The target is a ribbon-helix-helix domain-containing protein from Alphaproteobacteria.

Target sequence: MVKVIKRSLKIAGHSTSISLEEPFWRLLRLAAERQGLGIAALVESIDRTRQGSNLSSAVRVHLLEWMMAEGAIILPDED

Starting binder, a nanobody numbered sequentially along its chain: EVQLVESGGGVVQPGGSLRLSCAASGFTVSDFYMSWVRQAPGKGPEWVSSINALGNKILYADSVKGRFTISRDNSKNTLYLQMNSLRPEDTALYYCARDIFIGGKWEPAVSSQGTLVTVSS

All structures here are computed predictions, and each outcome comes from assessing the predicted interface, not from a measurement.

Q: What does F32H/R98H do to the starting binder?

A: By the model, this mutant is far less likely to bind. Binder F32, in CDR1, originally rests against target R34, Q35 and G36, while binder R98, at the base of CDR3, only grazes that patch. The mutant cannot be placed reliably. Polar histidine may be a poor substitute for the phenyl ring, but either substitution could be responsible.

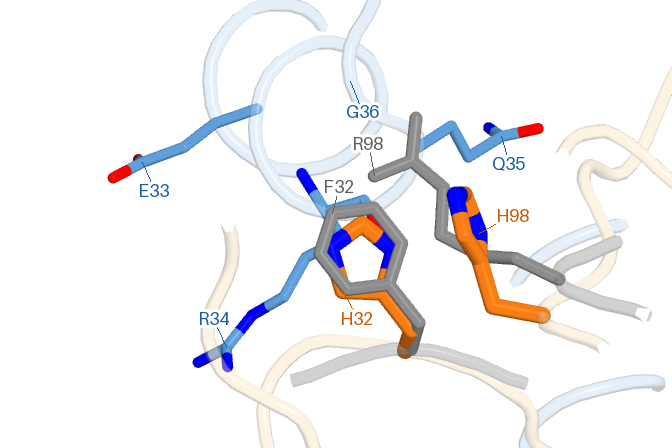
F32H/R98H beside target E33, R34, Q35 and G36, with old side chains in gray, new ones in orange and target residues in blue. These views use one predicted model apiece and draw its polar contacts as dashes; the discussion ignores those that don't recur across predictions.

Q: How does G55V/I102V compare with the starting binder?

A: It is predicted to be more likely to bind and becomes the running best. In CDR2, G55 has no consistent contact, whereas V55 lies against target loop residues G71 and A72. Its neighbor L54 gains packing against target W66 and E70, plus a backbone hydrogen bond to E70. Binder position 102, in CDR3, stays peripheral. The added nonpolar surface at 55 plausibly settles CDR2, though neither substitution is tested alone.

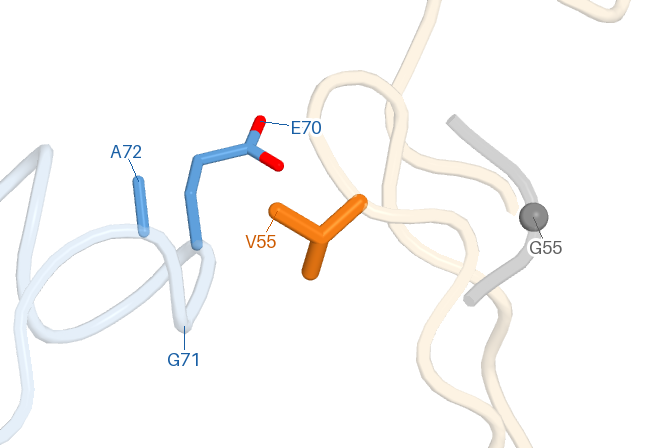
G55V near target E70, G71 and A72, with the old binder overlaid on the new pose.

Q: What happens when the running best takes on L54K/I100L?

A: Binding becomes much less likely in the model. Beforehand, binder L54 sits against target R34, W66 and E70, and I100 in CDR3 meets target Q35 and L37. Afterward, no dependable pose emerges. Lysine may bring an unwelcome positive charge near the target's arginine, and leucine's different branching may fit poorly at 100.

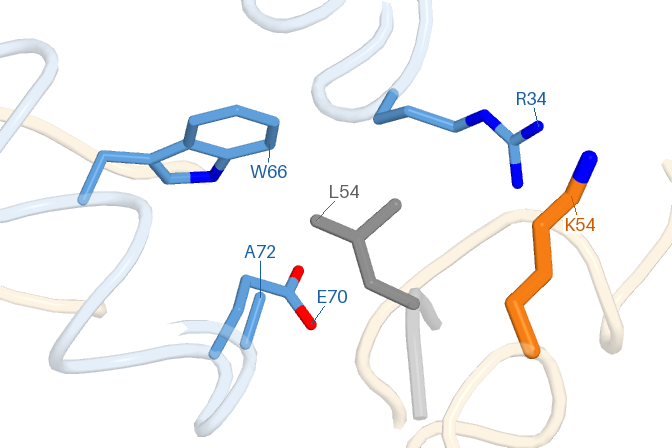
L54K overlaid on the earlier pose, with target R34, W66, E70 and A72.

Q: How does R98S/V102Y fare?

A: The model rates it far less likely to bind than the running best. Binder R98 only brushes target Q35 and G36, as binder V102 does target S45 and T49. Such faint contacts do not explain why the mutant lacks a reliable pose. Arginine might help shape CDR3, or tyrosine might be too bulky.

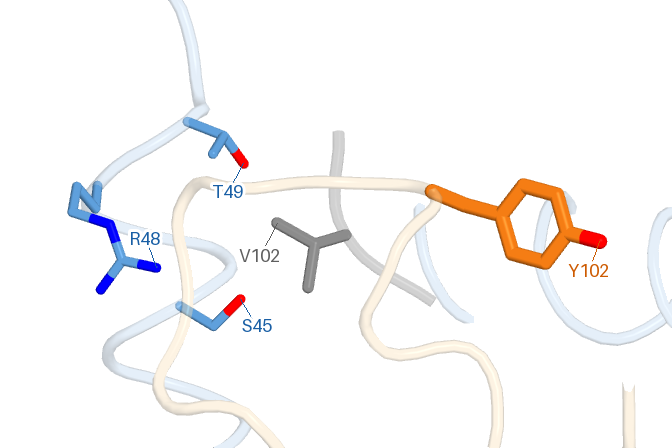
V102Y overlaid on the earlier pose, with target S45, R48 and T49.

Q: What is the effect of D31Y/F101L?

A: Predicted binding is far less likely. In the running best, F101 of CDR3 nestles against target helix residues H62, E65, W66 and A69, and its backbone hydrogen-bonds to target Q35. Binder D31 just reaches target R34. The mutant's placement is uncertain. Leucine may cover the helix less well than a flat ring, although D31Y could also contribute.

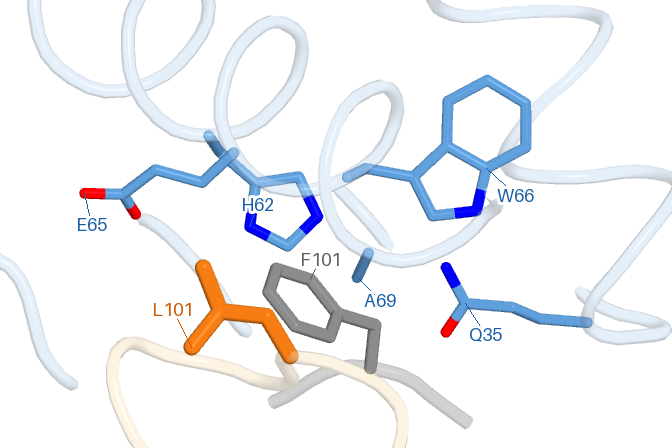
F101L among target Q35, H62, E65, W66 and A69.

Q: Where does F32I/V102G stand against the running best?

A: It is much less likely to bind, by the model. The substitutions remove the binder's ring from target R34, Q35 and G36, along with a valine that skims target S45 and T49, and no trustworthy pose remains. Isoleucine may lack the necessary flat face, and glycine may leave CDR3 too flexible.

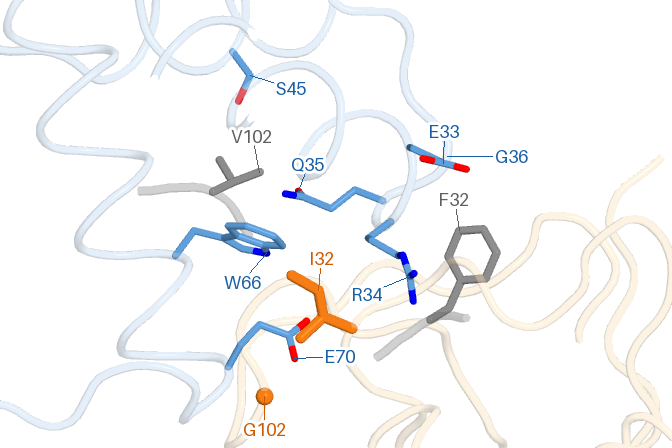
F32I/V102G overlaid on the earlier pose, with target residues including R34, Q35, G36 and S45.

Q: What follows from D31E/I100D?

A: The modelled chance of binding falls sharply. D31E keeps the binder's negative charge at a marginal contact with target R34. I100D puts a charge where isoleucine leans on target Q35 and L37. Stripping water from a carboxylate is costly, so I100D seems the likelier cause, but the mutant has no reliable pose to confirm this.

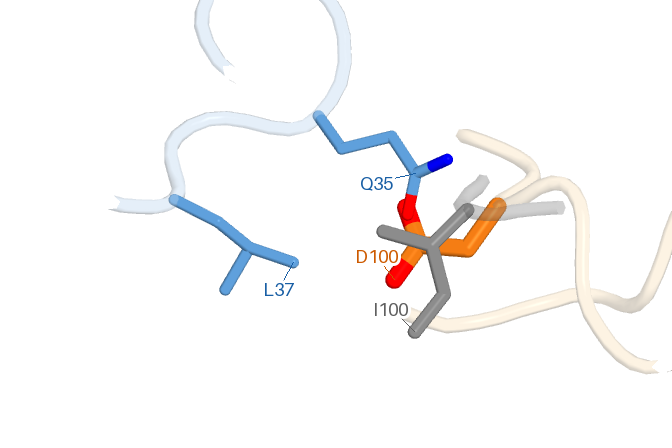
I100D next to target Q35 and L37.

Q: How does the binder respond to Y33L/G103A?

A: It becomes far less likely to bind, according to the model. Y33 in CDR1 lightly touches target A69 and E70, and G103 in CDR3 lightly touches target T49. These contacts do little to explain why the mutant cannot be placed with confidence. Perhaps a ring at 33, or glycine's backbone freedom at 103, supports the binder's loop shapes.

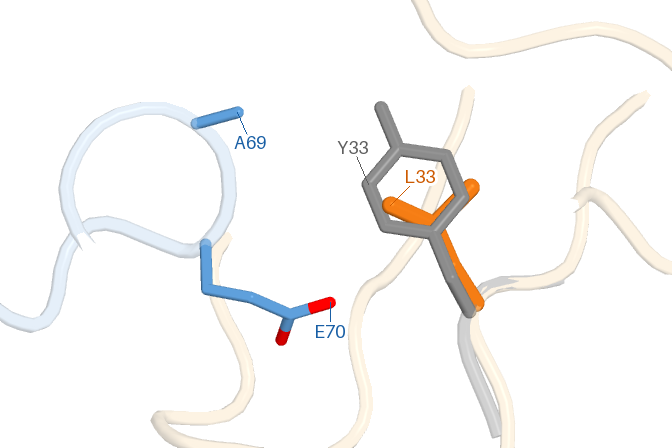
Y33L near target A69 and E70.

Q: What does the model make of N52H/L54G?

A: It finds this mutant much less likely to bind. In the running best, binder N52 hydrogen-bonds to the backbone of target E70, and binder L54 covers target R34, W66 and E70. With both replaced, there is no convincing pose. Glycine has no side chain to pack, and histidine may be too large to preserve the hydrogen bond.

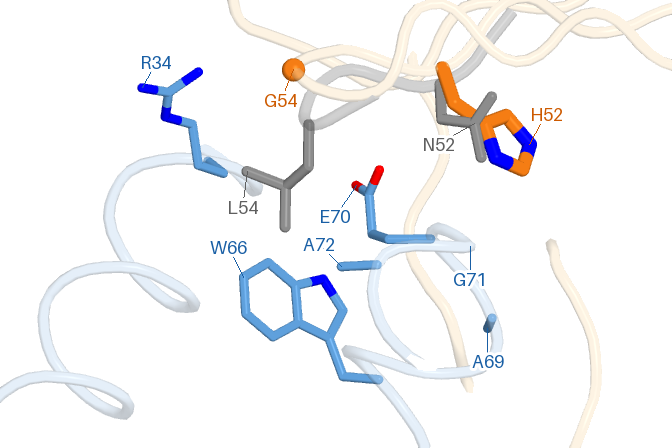
N52H/L54G overlaid on the earlier pose, with target R34, W66 and A69 through A72.

Q: How does Y33H/W106F fare?

A: This mutant is more likely to bind, by the model, and both substitutions carry forward into the running best. F106 in CDR3 meets target W66, A69 and E70 just as tryptophan does, suggesting that a smaller nonpolar ring suffices. Binder H33 only grazes target E70, while binder A53 gains a backbone hydrogen bond to target R34. The loops may seat better, but neither substitution can be credited separately.

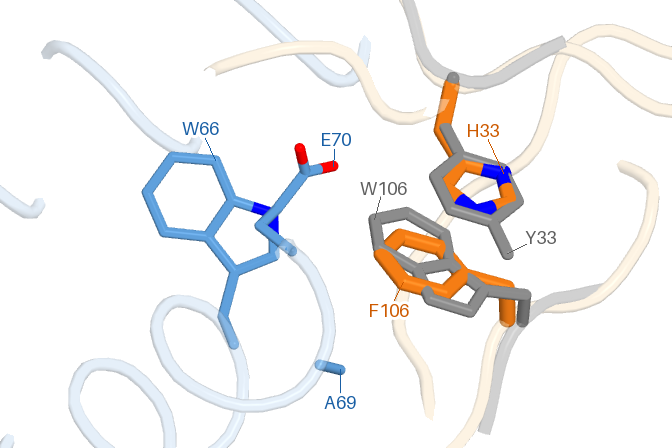
Y33H/W106F beside target W66, A69 and E70.

Q: What happens with A53D/L54Y?

A: The predicted likelihood of binding drops steeply. Binder A53 makes backbone hydrogen bonds to target R34 and E70, but D53 holds no lasting contact. Binder Y54 keeps target R34 while losing leucine's packing against target W66 and E70 and the backbone bond to E70. Added charge and bulk probably keep this stretch of CDR2 from lying close to the target.

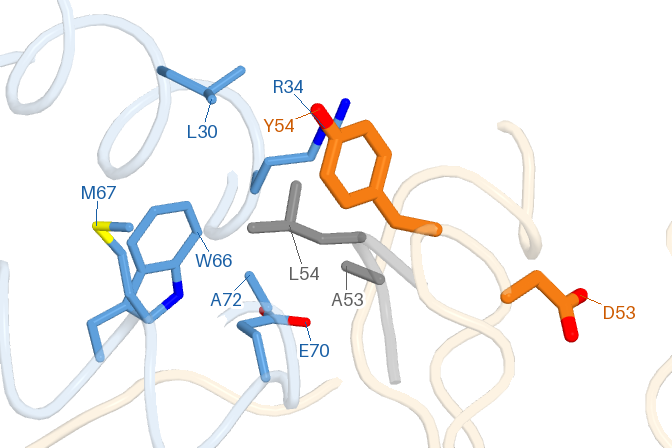
A53D/L54Y with target L30, R34, W66, M67, E70 and A72.

Q: What is the effect of N52T/I58T?

A: Binding is more likely in the model, making this mutant the running best. Like asparagine, binder T52 presses against target E70 and hydrogen-bonds to its backbone, but the bond to target A69's backbone disappears. So does the bond from binder A53 to target R34. Binder position 58 has no consistent contact before or after. The contacts do not explain the gain, which might reflect a more favorable CDR2 shape.

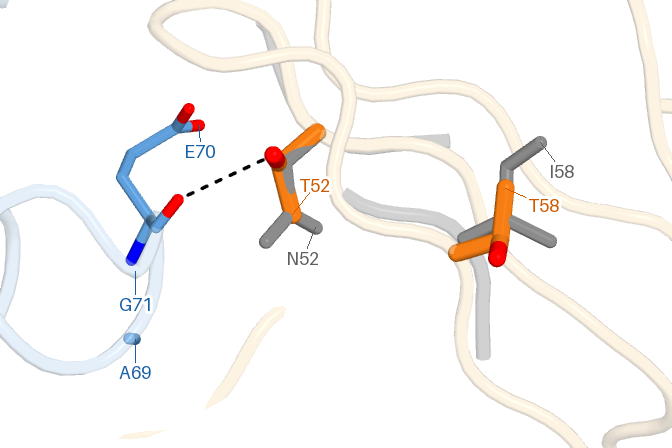
N52T/I58T with target A69, E70 and G71.

Q: How does R98K/F106H compare with the running best?

A: It is less likely to bind, by the model. Binder H106 gains a hydrogen bond to target E70 but loses phenylalanine's contact with target W66. Binder K98 merely skims target Q35, and binder I100 no longer packs against that residue. The new polar bond may not repay the lost packing, though the substitutions' effects cannot be separated.

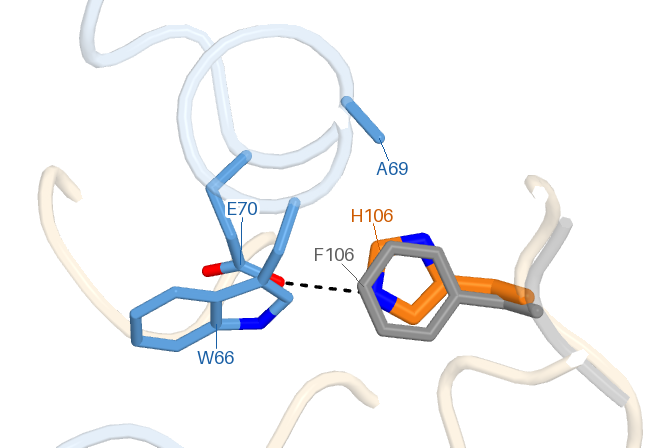
F106H beside target W66, A69 and E70.

Q: What does D31Y/F32L do?

A: It leaves the binder far less likely to bind in the prediction. Binder Y31 contacts target R34 more fully than aspartate does, and binder A53 regains its bond to R34. However, binder L32 misses target G36, which phenylalanine reaches, and binder V55 and I100 lose their packing against target G71 and Q35, respectively. Reshaping CDR1 seems to unsettle the other loops.

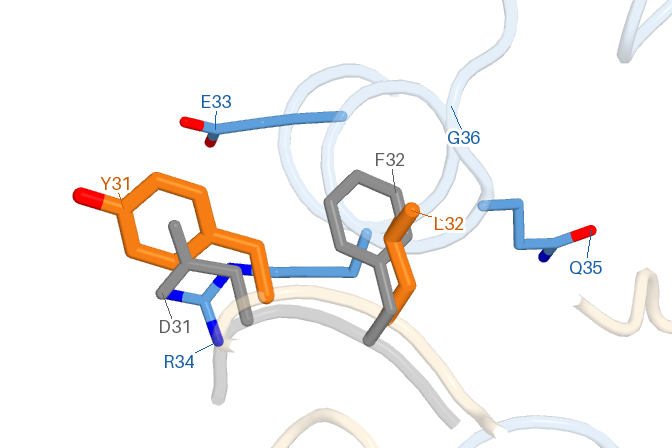
D31Y/F32L against target E33, R34, Q35 and G36.

Q: What follows from D31N/F101Y?

A: The model finds it about as likely to bind, so the running best is unchanged. Binder Y101 keeps phenylalanine's contacts with target H62, E65, W66 and A69 and the backbone bond to target Q35. Binder N31, like aspartate, only brushes target R34. Set beside the mutant containing F101L, this suggests that an aromatic ring matters at 101 and an added hydroxyl is tolerated.

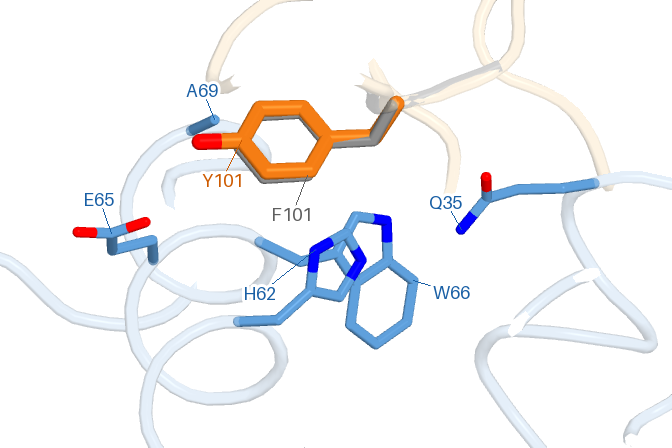
F101Y among target Q35, H62, E65, W66 and A69.

Q: How does the binder respond to L54I/R98E?

A: By the model, it is much less likely to bind. Binder I54 retains most of leucine's contacts but no longer reaches target M67. Binder E98 loses arginine's light touch on target Q35 and G36. These small differences hardly explain so large a drop. Reversing the charge at the base of CDR3 may disturb the loop itself.

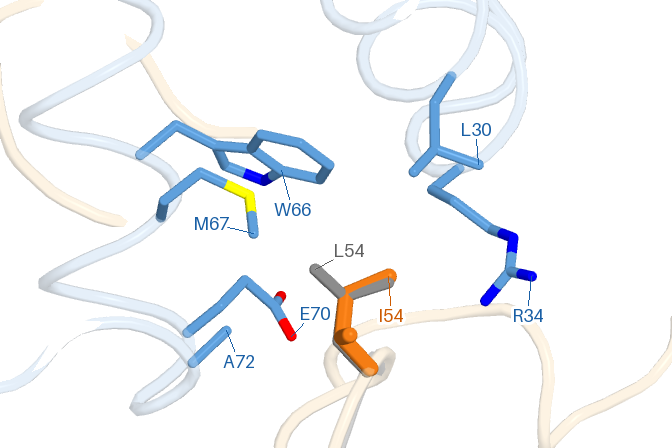
L54I with target L30, R34, W66, M67, E70 and A72.

The best design overall carries Y33H/N52T/G55V/I58T/I102V/W106F. The model predicts its interface confidently and rates it far more likely to bind than the starting binder.

Final sequence: EVQLVESGGGVVQPGGSLRLSCAASGFTVSDFHMSWVRQAPGKGPEWVSSITALVNKTLYADSVKGRFTISRDNSKNTLYLQMNSLRPEDTALYYCARDIFVGGKFEPAVSSQGTLVTVSS

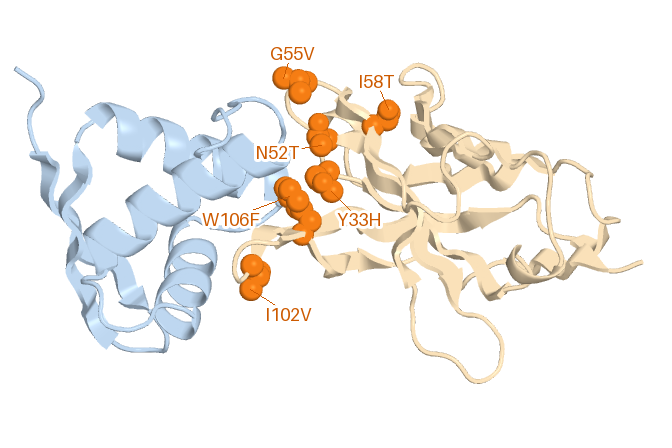
The whole final complex, with the target in pale blue, the binder in pale orange and side chains that differ from the start as orange spheres.

The predictions favor a binder that covers both the target's R34 to G36 patch and its helix from H62 to E70, mainly with nonpolar side chains backed by backbone hydrogen bonds. On the binder, that means phenylalanine at 32 and isoleucine at 100 around target Q35. Against the helix, it means phenylalanine or tyrosine at 101 and a nonpolar ring such as phenylalanine at 106. In CDR2, the favored set is a small polar residue such as threonine at 52, alanine at 53 and leucine at 54, all hydrogen-bonded to target E70, with valine at 55 against target G71 and A72.

The predictions disfavor charges at binder positions 53, 54 and 100, a differently shaped side chain at 54, aliphatic replacements at 32 or 101, and histidine at 32, 52 or 106. They also favor keeping binder R98 despite its faint contacts. Because every mutant pairs substitutions, each preference at a single position remains an inference.